Q: The target is a cupin domain-containing protein from Sphaerobacter thermophilus, with this sequence: MTEFLLTPSGERRLQVIESHIEPGGGSGDGLYSLPADAEFVHVIAGRLDIEVEGNHYHLTAGDSLTFPARSPHCWRNPSADEVTHVIWVLAPSPW

The starting design is a 90-residue minibinder: MEEIELDLEVEVKSKKGIPVTVRAKSAERLSSGTVEAEFEVEKPSGRKNTIYKFIPPAETDDMEEAVARELEKIKNGELSGGMDWLIDPQ

In silico complex, binder last:
């Protein structure tokens, strides 16, 4: 997986991240959360499966999901052979 | 509600080979039995970032032991996508 920060160093109002997620790649084992209010993901290409608070979402290109960053979540690219390309936004920046 | 403070750490290498320190700072057992653990990622610049990980309830009664096991996974390269970003964003 490859990730790029799209917002400049020191920006606190939001953090924007571009991710390229290899087939079968994901957030790893277990659930996590971040110390921010909102988390948003938009799928540019490919597929992304997301679990948030026990709810399962199956996103494809053009789909978006907004959820509380503090809610336990995890995600993965369910494809066996295609890279998933997504934008993440966190508001405010947790970092 | 049971919350403990921790001072456990490991050093991991980013995918660029840069050493980063991951510290477990606290843990709390939630009503579900799940352990919520606070991790801090410190970069060579001194910048620190926080992430919370949720450890399933069934394996041990001891929260520190559960967190130490999770930290050992991280030390051995089992980075999550969020952890990976914190360690070595592009």
């Amino acid at each position: 997986m490859t990730e790029f920060l799209l917002t400049p160093s020191g920006e606190r109002r939001l953090q924007v991240i571009e991710s390229h997620i290899e087939p079968g790649g994901g957030s790893g084992d277990g659930l996590y959360s971040l110390p921010a209010d909102a988390e948003f993901v938009h799928v540019i290409a490919g597929r992304l499966d997301i679990e948030v608070e026990g709810n399962h979402y199956h996103l494809t290109a053009g789909d978006s999901l907004t959820f509380p960053a503090r809610s336990p979540h995890c995600w993965r690219n369910p494809s066996a052979d295609e890279v998933t390309h997504v934008i993440w936004v966190l508001a405010p920046s947790p970092w | 509600m049971e919350e403990i403070e921790l001072d456990l750490e490991v050093e991991v290498k980013s995918k660029k080979g840069i050493p980063v320190t991951v510290r477990a700072k606290s843990a709390e057992r939630l009503s579900s039995g799940t352990v919520e653990a606070e991790f801090e990622v410190e970069k060579p610049s001194g910048r620190k970032n926080t992430i919370y990980k949720f450890i399933p309830p069934a394996e041990t009664d001891d929260m520190e032991e559960a967190v130490a096991r999770e930290l050992e996974k991280i030390k051995n390269g089992e980075l999550s996508g969020g952890m990976d970003w914190l360690i070595d964003p592009q």

A: All structures and binding effects here are computed estimates, and only experiments could confirm them.

Q: What does Ile51Val/Tyr52Ala do to the binder?

A: It is predicted to impair binding severely. In the starting design, these neighboring strand residues cover a target loop: Ile51 rests against Tyr32 and Leu34, while Tyr52 touches Ser33 and Pro35 and forms a backbone hydrogen bond with Ser33. With both side chains shortened, no reliable binding arrangement emerges, perhaps because too little nonpolar surface is buried. The start remains the working design.

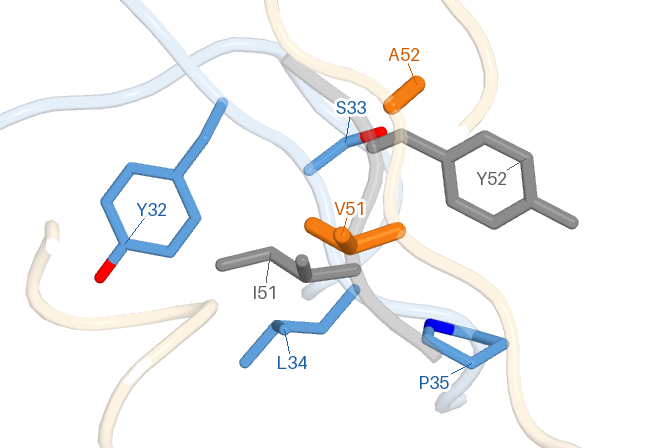
Ile51Val/Tyr52Ala beside target Tyr32, Ser33, Leu34 and Pro35, with old side chains gray, new ones orange and target residues blue. The close-ups each come from a single predicted structure, whose polar contacts are dashed; the text follows the consensus of the predictions, so the two can differ.

Q: What about Lys15Phe/Gly81Ala/Gln90His?

A: This design underperforms badly in silico. Loop residue Lys15 hydrogen-bonds to the backbone of target Met1, and Gln90, at the binder's tail, lies against target Glu3 and Phe4. Neither replacement holds a lasting contact. In the binder's second helix, position 81 trades its backbone bond to target Ser27 for contact with Met1. Any of these losses could matter.

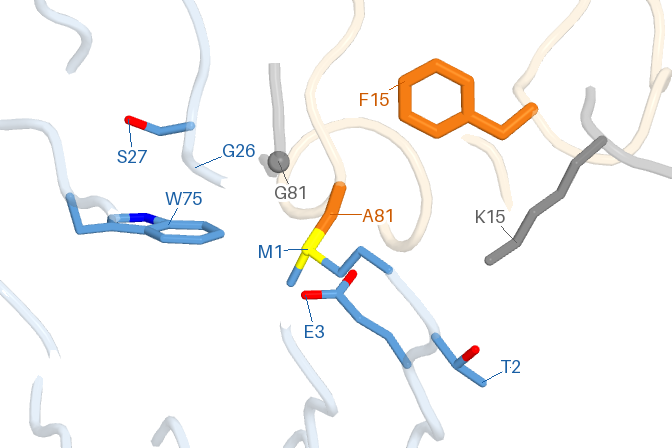
Gly81Ala and Lys15Phe with target Met1, Glu3, Ser27 and Trp75.

Q: How does Ile51Met/Phe54Leu fare?

A: The modelled interface deteriorates sharply, leaving no credible placement for the binder. Phe54, on the same strand as Ile51, makes a backbone bond to target Leu31 and spreads its ring across Leu31, Tyr32, Ser33 and Pro72. Leucine is hydrophobic but lacks that flat face, a plausible cost, although the effect of Met51 cannot be separated out.

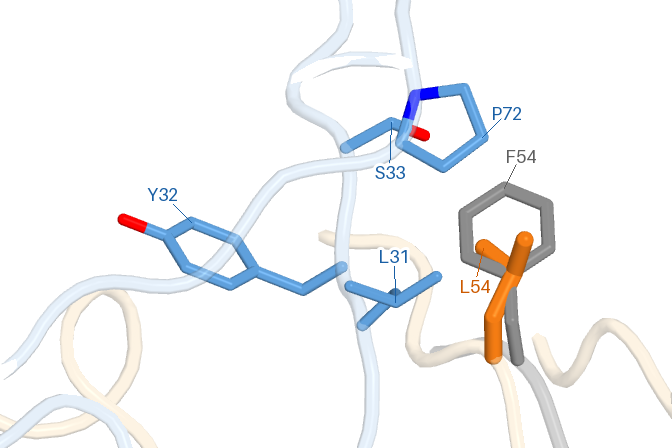
Phe54Leu with target Leu31, Tyr32, Ser33 and Pro72.

Q: And Phe54Ser/Ser80Leu?

A: It falls far short in silico, again without a dependable bound structure. Serine removes the ring that covers target Leu31 and Pro72, while leucine adds bulk where the binder's loop residue Ser80 meets target Ser27. Either could be disruptive.

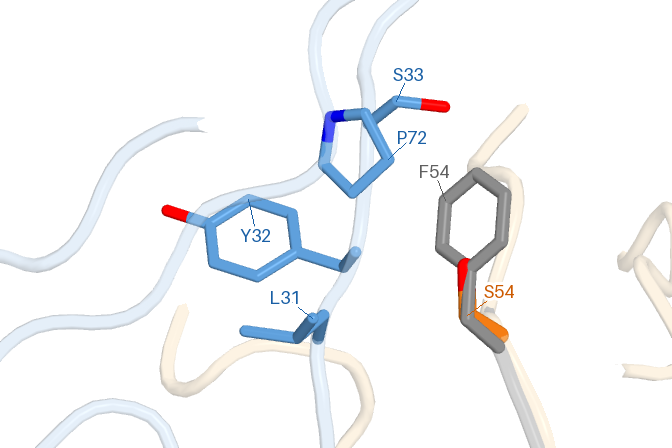
Phe54Ser beside target Leu31, Tyr32, Ser33 and Pro72.

Q: What happens with Asn49Thr/Gly81Ser?

A: Predicted binding is essentially unchanged. Thr49 keeps the strand's contact with target Trp95 and adds a hydrogen bond to the Pro94 backbone. Ser81 retains the backbone bond to target Ser27, adds another through its hydroxyl and touches Tyr32. The binder shifts, however, gaining contacts at target Glu3 and Trp95 while its strand loses packing against Tyr32 and Pro35. Gains and losses appear to cancel, and the start stays the working design.

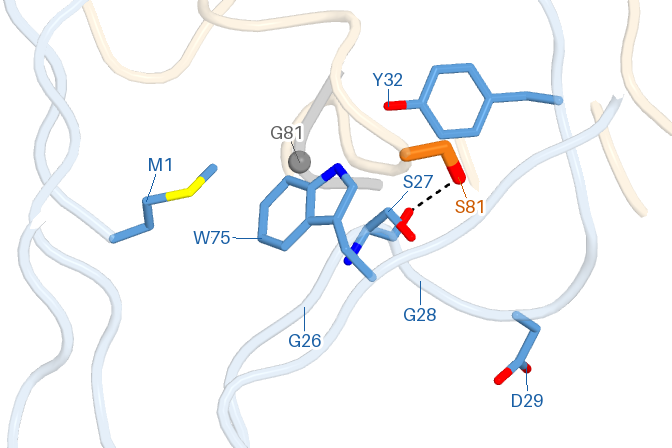
Gly81Ser with target Ser27, Asp29, Tyr32 and Trp75.

Q: What is the effect of Lys15Ser/Tyr52Thr?

A: The pair is predicted to impair binding. Ser15 loses lysine's bond to target Met1. Thr52 keeps the backbone bond to target Ser33, which needs no particular side chain, but gives up the ring's packing on Ser33 and Pro35. The binder's Thr50 also leaves Pro35, and its Asp84 approaches the like-charged target Glu3.

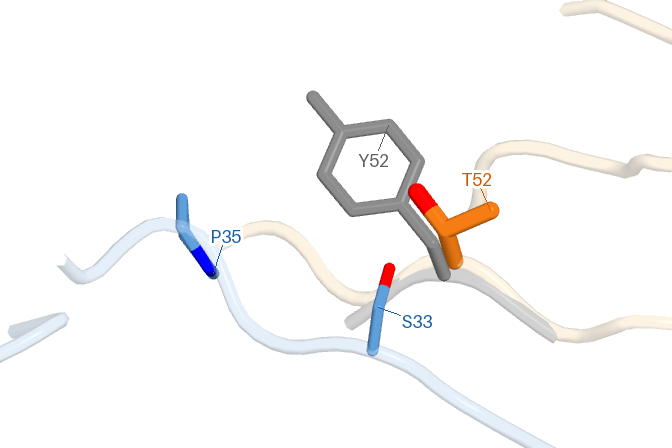
Tyr52Thr with target Ser33 and Pro35.

Q: How about Tyr52Leu/Phe54Pro?

A: Predicted binding suffers greatly, and no convincing complex forms. Both rings facing the target's Leu31 to Pro35 loop are gone. Proline also lacks a backbone amide hydrogen and fits strands poorly, so it may disrupt the pairing with target Leu31.

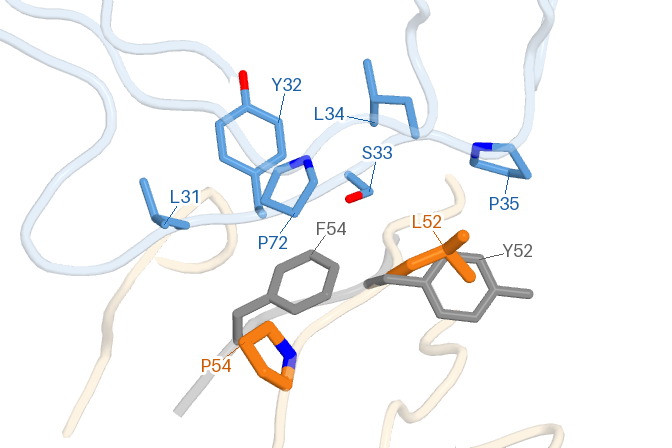
Tyr52Leu/Phe54Pro along target Leu31 to Pro35, with Pro72.

Q: What does Tyr52Trp/Gly81Val/Leu86Trp give?

A: A design that heavily underperforms in silico, with no trustworthy docking arrangement. All three side chains grow at existing contacts: position 52 by target Ser33 and Pro35, 81 by Ser27, and 86, in the helix, by Trp95. Crowding is a reasonable guess, but it cannot be traced to one site.

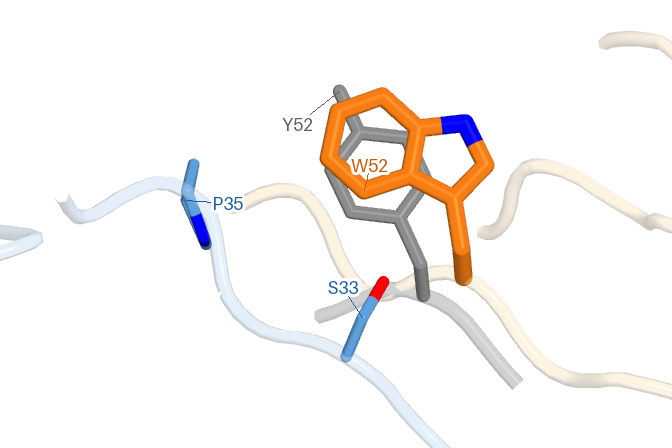
Tyr52Trp beside target Ser33 and Pro35.

Q: And Arg47Tyr/Trp85Val?

A: The modelled interface deteriorates greatly. On the binder's strand, position 47 swaps a hydrogen bond with target Ser9 for one with the Trp95 backbone. In the helix, Trp85 reaches target Glu3, Leu5, Ile17 and Trp95, whereas valine reaches only Glu3. Uncovering that largely hydrophobic patch is the likelier cause, and a new contact between the binder's Gln90 and target Thr2 does not make up for it.

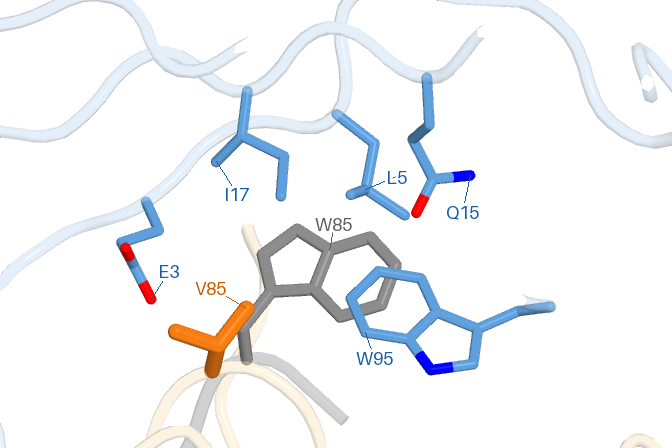
Trp85Val with target Glu3, Leu5, Ile17 and Trp95.

Q: What comes of Lys53Arg/Gly81Phe?

A: It underperforms in silico. Strand residue Lys53 only grazes the target, and arginine adds a hydrogen bond to the backbone of target Asp29. But Phe81 loses glycine's bond to target Ser27 and finds no stable contact. The binder moves, bringing its Arg47 against target Trp95 and Leu79 against Asp29. A large ring may not fit beside Ser27.

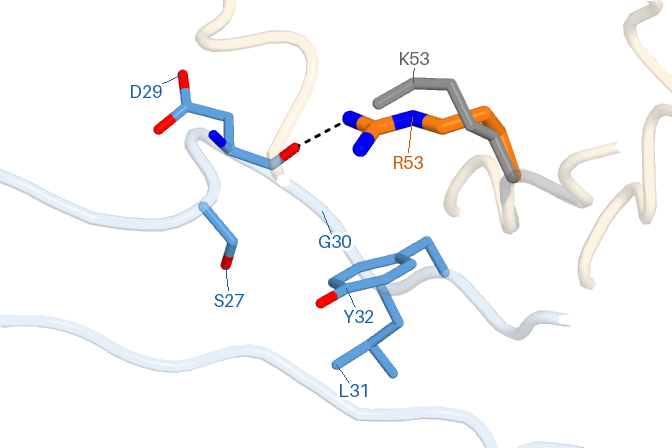
Lys53Arg with target Asp29, Leu31 and Tyr32.

Q: What does Phe54Tyr/Gln90Ser do?

A: It is predicted to improve binding and becomes the working design. Tyr54 preserves the backbone bond to target Leu31 and all of phenylalanine's packing, and adds a hydrogen bond to Ser33. Ser90 stays against target Phe4 and hydrogen-bonds to the Glu3 backbone. Each gains a polar contact at little apparent cost, so either may contribute.

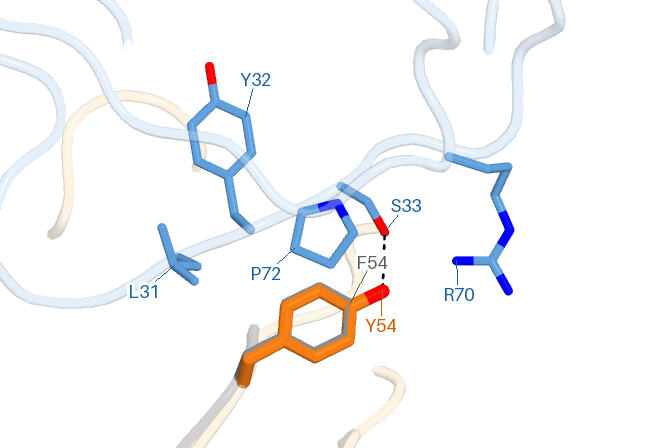
Phe54Tyr with target Leu31, Tyr32, Ser33, Arg70 and Pro72.

Q: On that background, what about Glu36Ala/Tyr52Phe?

A: The modelled interface deteriorates markedly. In the working design, Glu36, on another binder strand, forms a salt bridge with target Arg70, and Tyr52 lies against Arg70, Ser33 and Pro35. Alanine removes the charge pair, and Phe52 keeps only the backbone bond to Ser33. Losing both holds on Arg70 may explain the drop.

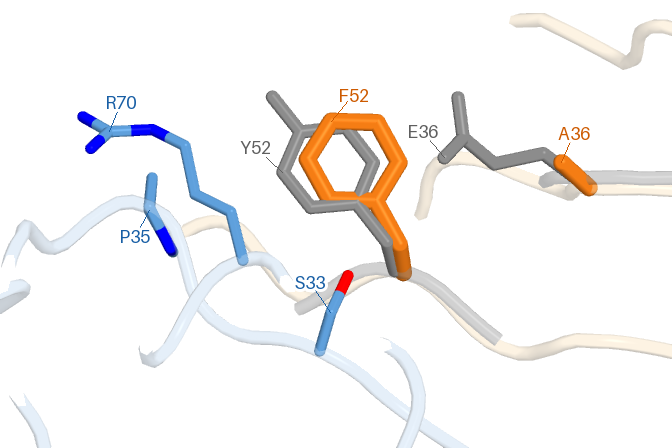
Tyr52Phe and Glu36Ala with target Ser33, Pro35 and Arg70.

Q: How does Tyr52Arg/Leu86Gln compare?

A: It is predicted to impair binding drastically, with no well-defined complex. Arg52 would put a positive charge near target Arg70, and Gln86 replaces a hydrophobic partner of target Trp95 with a polar one. Both look like chemical mismatches.

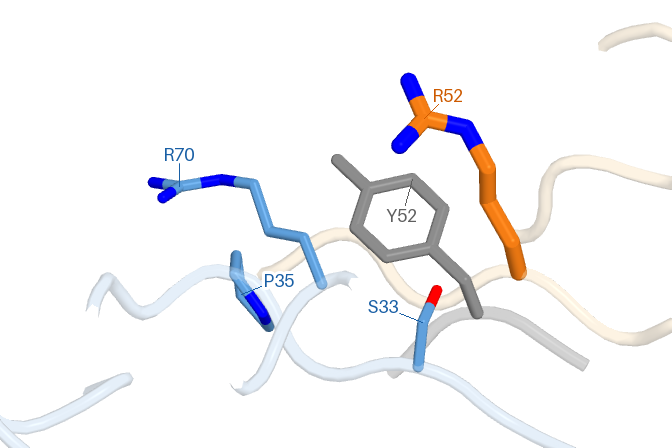
Tyr52Arg beside target Ser33, Pro35 and Arg70.

Q: And Tyr52Asn/Ser90Lys?

A: This pair underperforms by a wide margin in silico. Asn52 keeps the backbone bond to target Ser33 and adds a second hydrogen bond there, but no longer covers Pro35 or Arg70. Lys90 merely brushes target Thr2 and Glu3, losing serine's hydrogen bond and its contact with Phe4. The new bond seems a poor exchange for those losses.

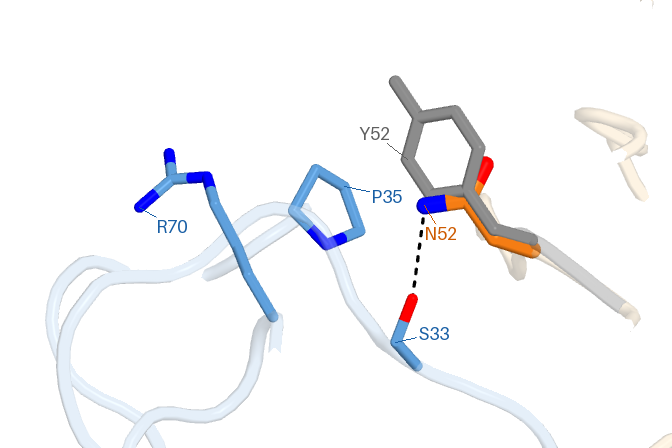
Tyr52Asn with target Ser33, Pro35 and Arg70.

Q: What happens with Ile51Met/Leu86Val/Pro89Phe?

A: The modelled interface improves, and this is now the working design. Pro89, at the end of the helix, has no consistent target contact, but phenylalanine there reaches target Glu3, Phe4, Leu5, Ile17 and Trp95. The binder's Ser90 also meets Trp95. Meanwhile, Met51 keeps target Tyr32 but loses Leu34, and Val86 only skims Leu34 and Trp95. The binder's Tyr52 stops packing against Ser33 and Pro35, its Thr50 leaves Pro35, and its Asp84 nears target Glu3. The new aromatic contact probably outweighs these costs, though it is not tested alone.

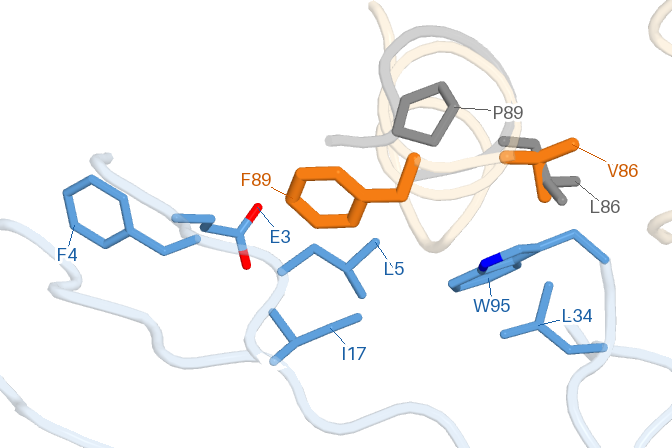
Pro89Phe and Leu86Val with target Glu3, Phe4, Leu5, Ile17, Leu34 and Trp95, the old binder laid onto the new pose.

Q: From there, what does Tyr52Phe/Gly81Ala do?

A: It outperforms the working design in silico and takes its place. Position 52 holds just its backbone bond to target Ser33 both before and after, so the hydroxyl may now be dispensable. Ala81 keeps the bond to target Ser27 and adds packing against Ser27 and Trp75, as a methyl group can in a small space. The binder's Asp84 also moves clear of target Glu3. Both mutations appear earlier in designs that underperform, so background and accompanying mutations evidently matter.

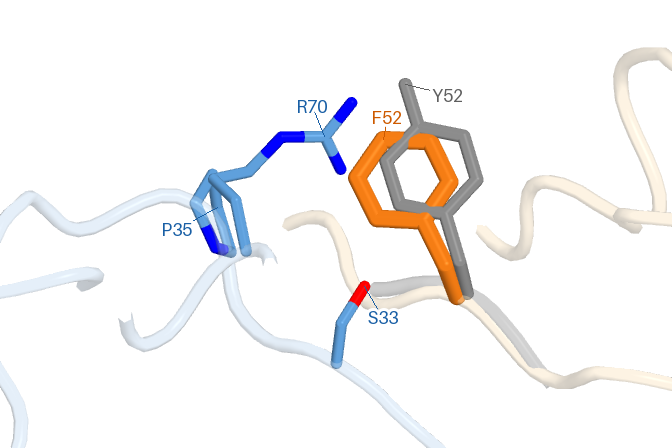
Tyr52Phe with target Ser33, Pro35 and Arg70.

Q: What about Tyr54Glu/Ser90Met?

A: A large loss of binding is predicted. Glu54 retains its contacts with target Leu31 but loses Tyr32, Pro72 and Ser33, including the hydrogen bond to Ser33. Met90 adds target Gln15 to the existing Trp95 contact, the binder's Pro56 meets target Asp29, and its Asp84 again nears Glu3. As with leucine, serine and proline at 54, the missing ring is a likely culprit.

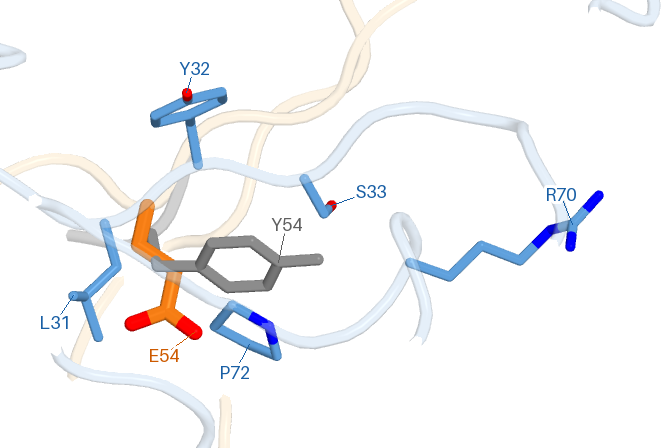
Tyr54Glu with target Leu31, Tyr32, Ser33 and Pro72.

Q: How does Trp85Leu/Phe89Trp fare?

A: It underperforms severely in silico. In the working design, Trp85 hydrogen-bonds to target Glu3 and nestles among Glu3, Ile17, Leu34, Trp88, Leu90 and Trp95. Leucine keeps only the packing against Glu3 and Ile17. Trp89 preserves most of phenylalanine's contacts but loses target Trp95. The binder's Thr50 and Phe52 regain target Pro35, yet neither that nor the larger ring at 89 appears to replace Trp85.

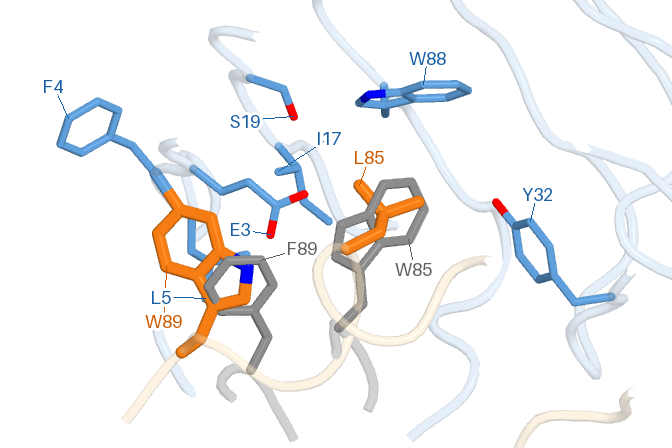
Trp85Leu/Phe89Trp with target Glu3, Phe4, Leu5, Ile17 and Trp88.

Q: And Phe52Ile/Trp85Met?

A: The modelled interface deteriorates profoundly, and the binder has no reliable position. Isoleucine replaces the ring at the backbone pairing with target Ser33, and methionine offers neither tryptophan's broad face nor its hydrogen-bond donor. This fits the other replacements of Trp85, although Ile52 may share responsibility.

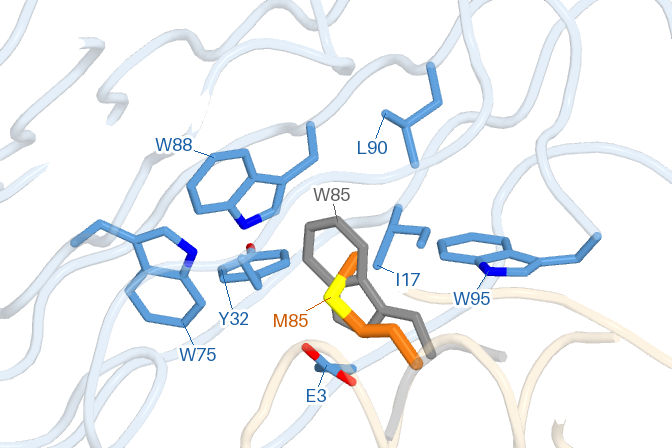
Trp85Met with target Glu3, Ile17, Trp88, Leu90 and Trp95.

Q: Which design is best overall?

A: The one carrying Ile51Met/Tyr52Phe/Phe54Tyr/Gly81Ala/Leu86Val/Pro89Phe/Gln90Ser. It far outperforms the start in silico, and its interface is predicted with confidence.

Its sequence is: MEEIELDLEVEVKSKKGIPVTVRAKSAERLSSGTVEAEFEVEKPSGRKNTMFKYIPPAETDDMEEAVARELEKIKNGELSAGMDWVIDFS

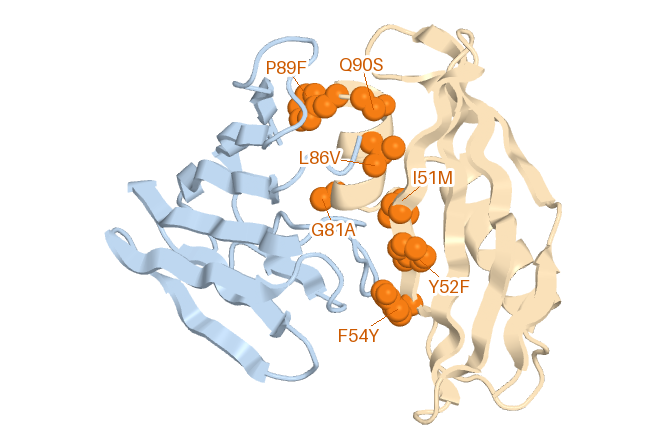
The whole final complex, with the target pale blue, the binder pale orange and side chains that differ from the start as orange spheres.

Q: What does this target want from a binder?

A: The predictions favor two anchoring regions, though every design combines mutations and individual roles remain inferences. One is a binder strand whose backbone pairs with target Leu31 and Ser33. It does best with an aromatic ring at 54, particularly tyrosine, which covers target Tyr32 and Pro72 and hydrogen-bonds to Ser33. Tyrosine or phenylalanine suits 52, depending on context, and isoleucine or methionine at 51 lies against target Tyr32.

The other is a helix presenting Trp85 and Phe89 to the hydrophobic surface around target Leu5, Ile17, Trp88, Leu90 and Trp95, supported by leucine or valine at 86. Position 81 favors a small residue that preserves the backbone bond to target Ser27, and serine suits the tail at 90.

The predictions argue against removing the rings at 52, 54 or 85, adding bulk at 81, and giving up broad packing for an extra hydrogen bond. They also suggest keeping Glu36 available to target Arg70 and avoiding a positive charge beside that arginine.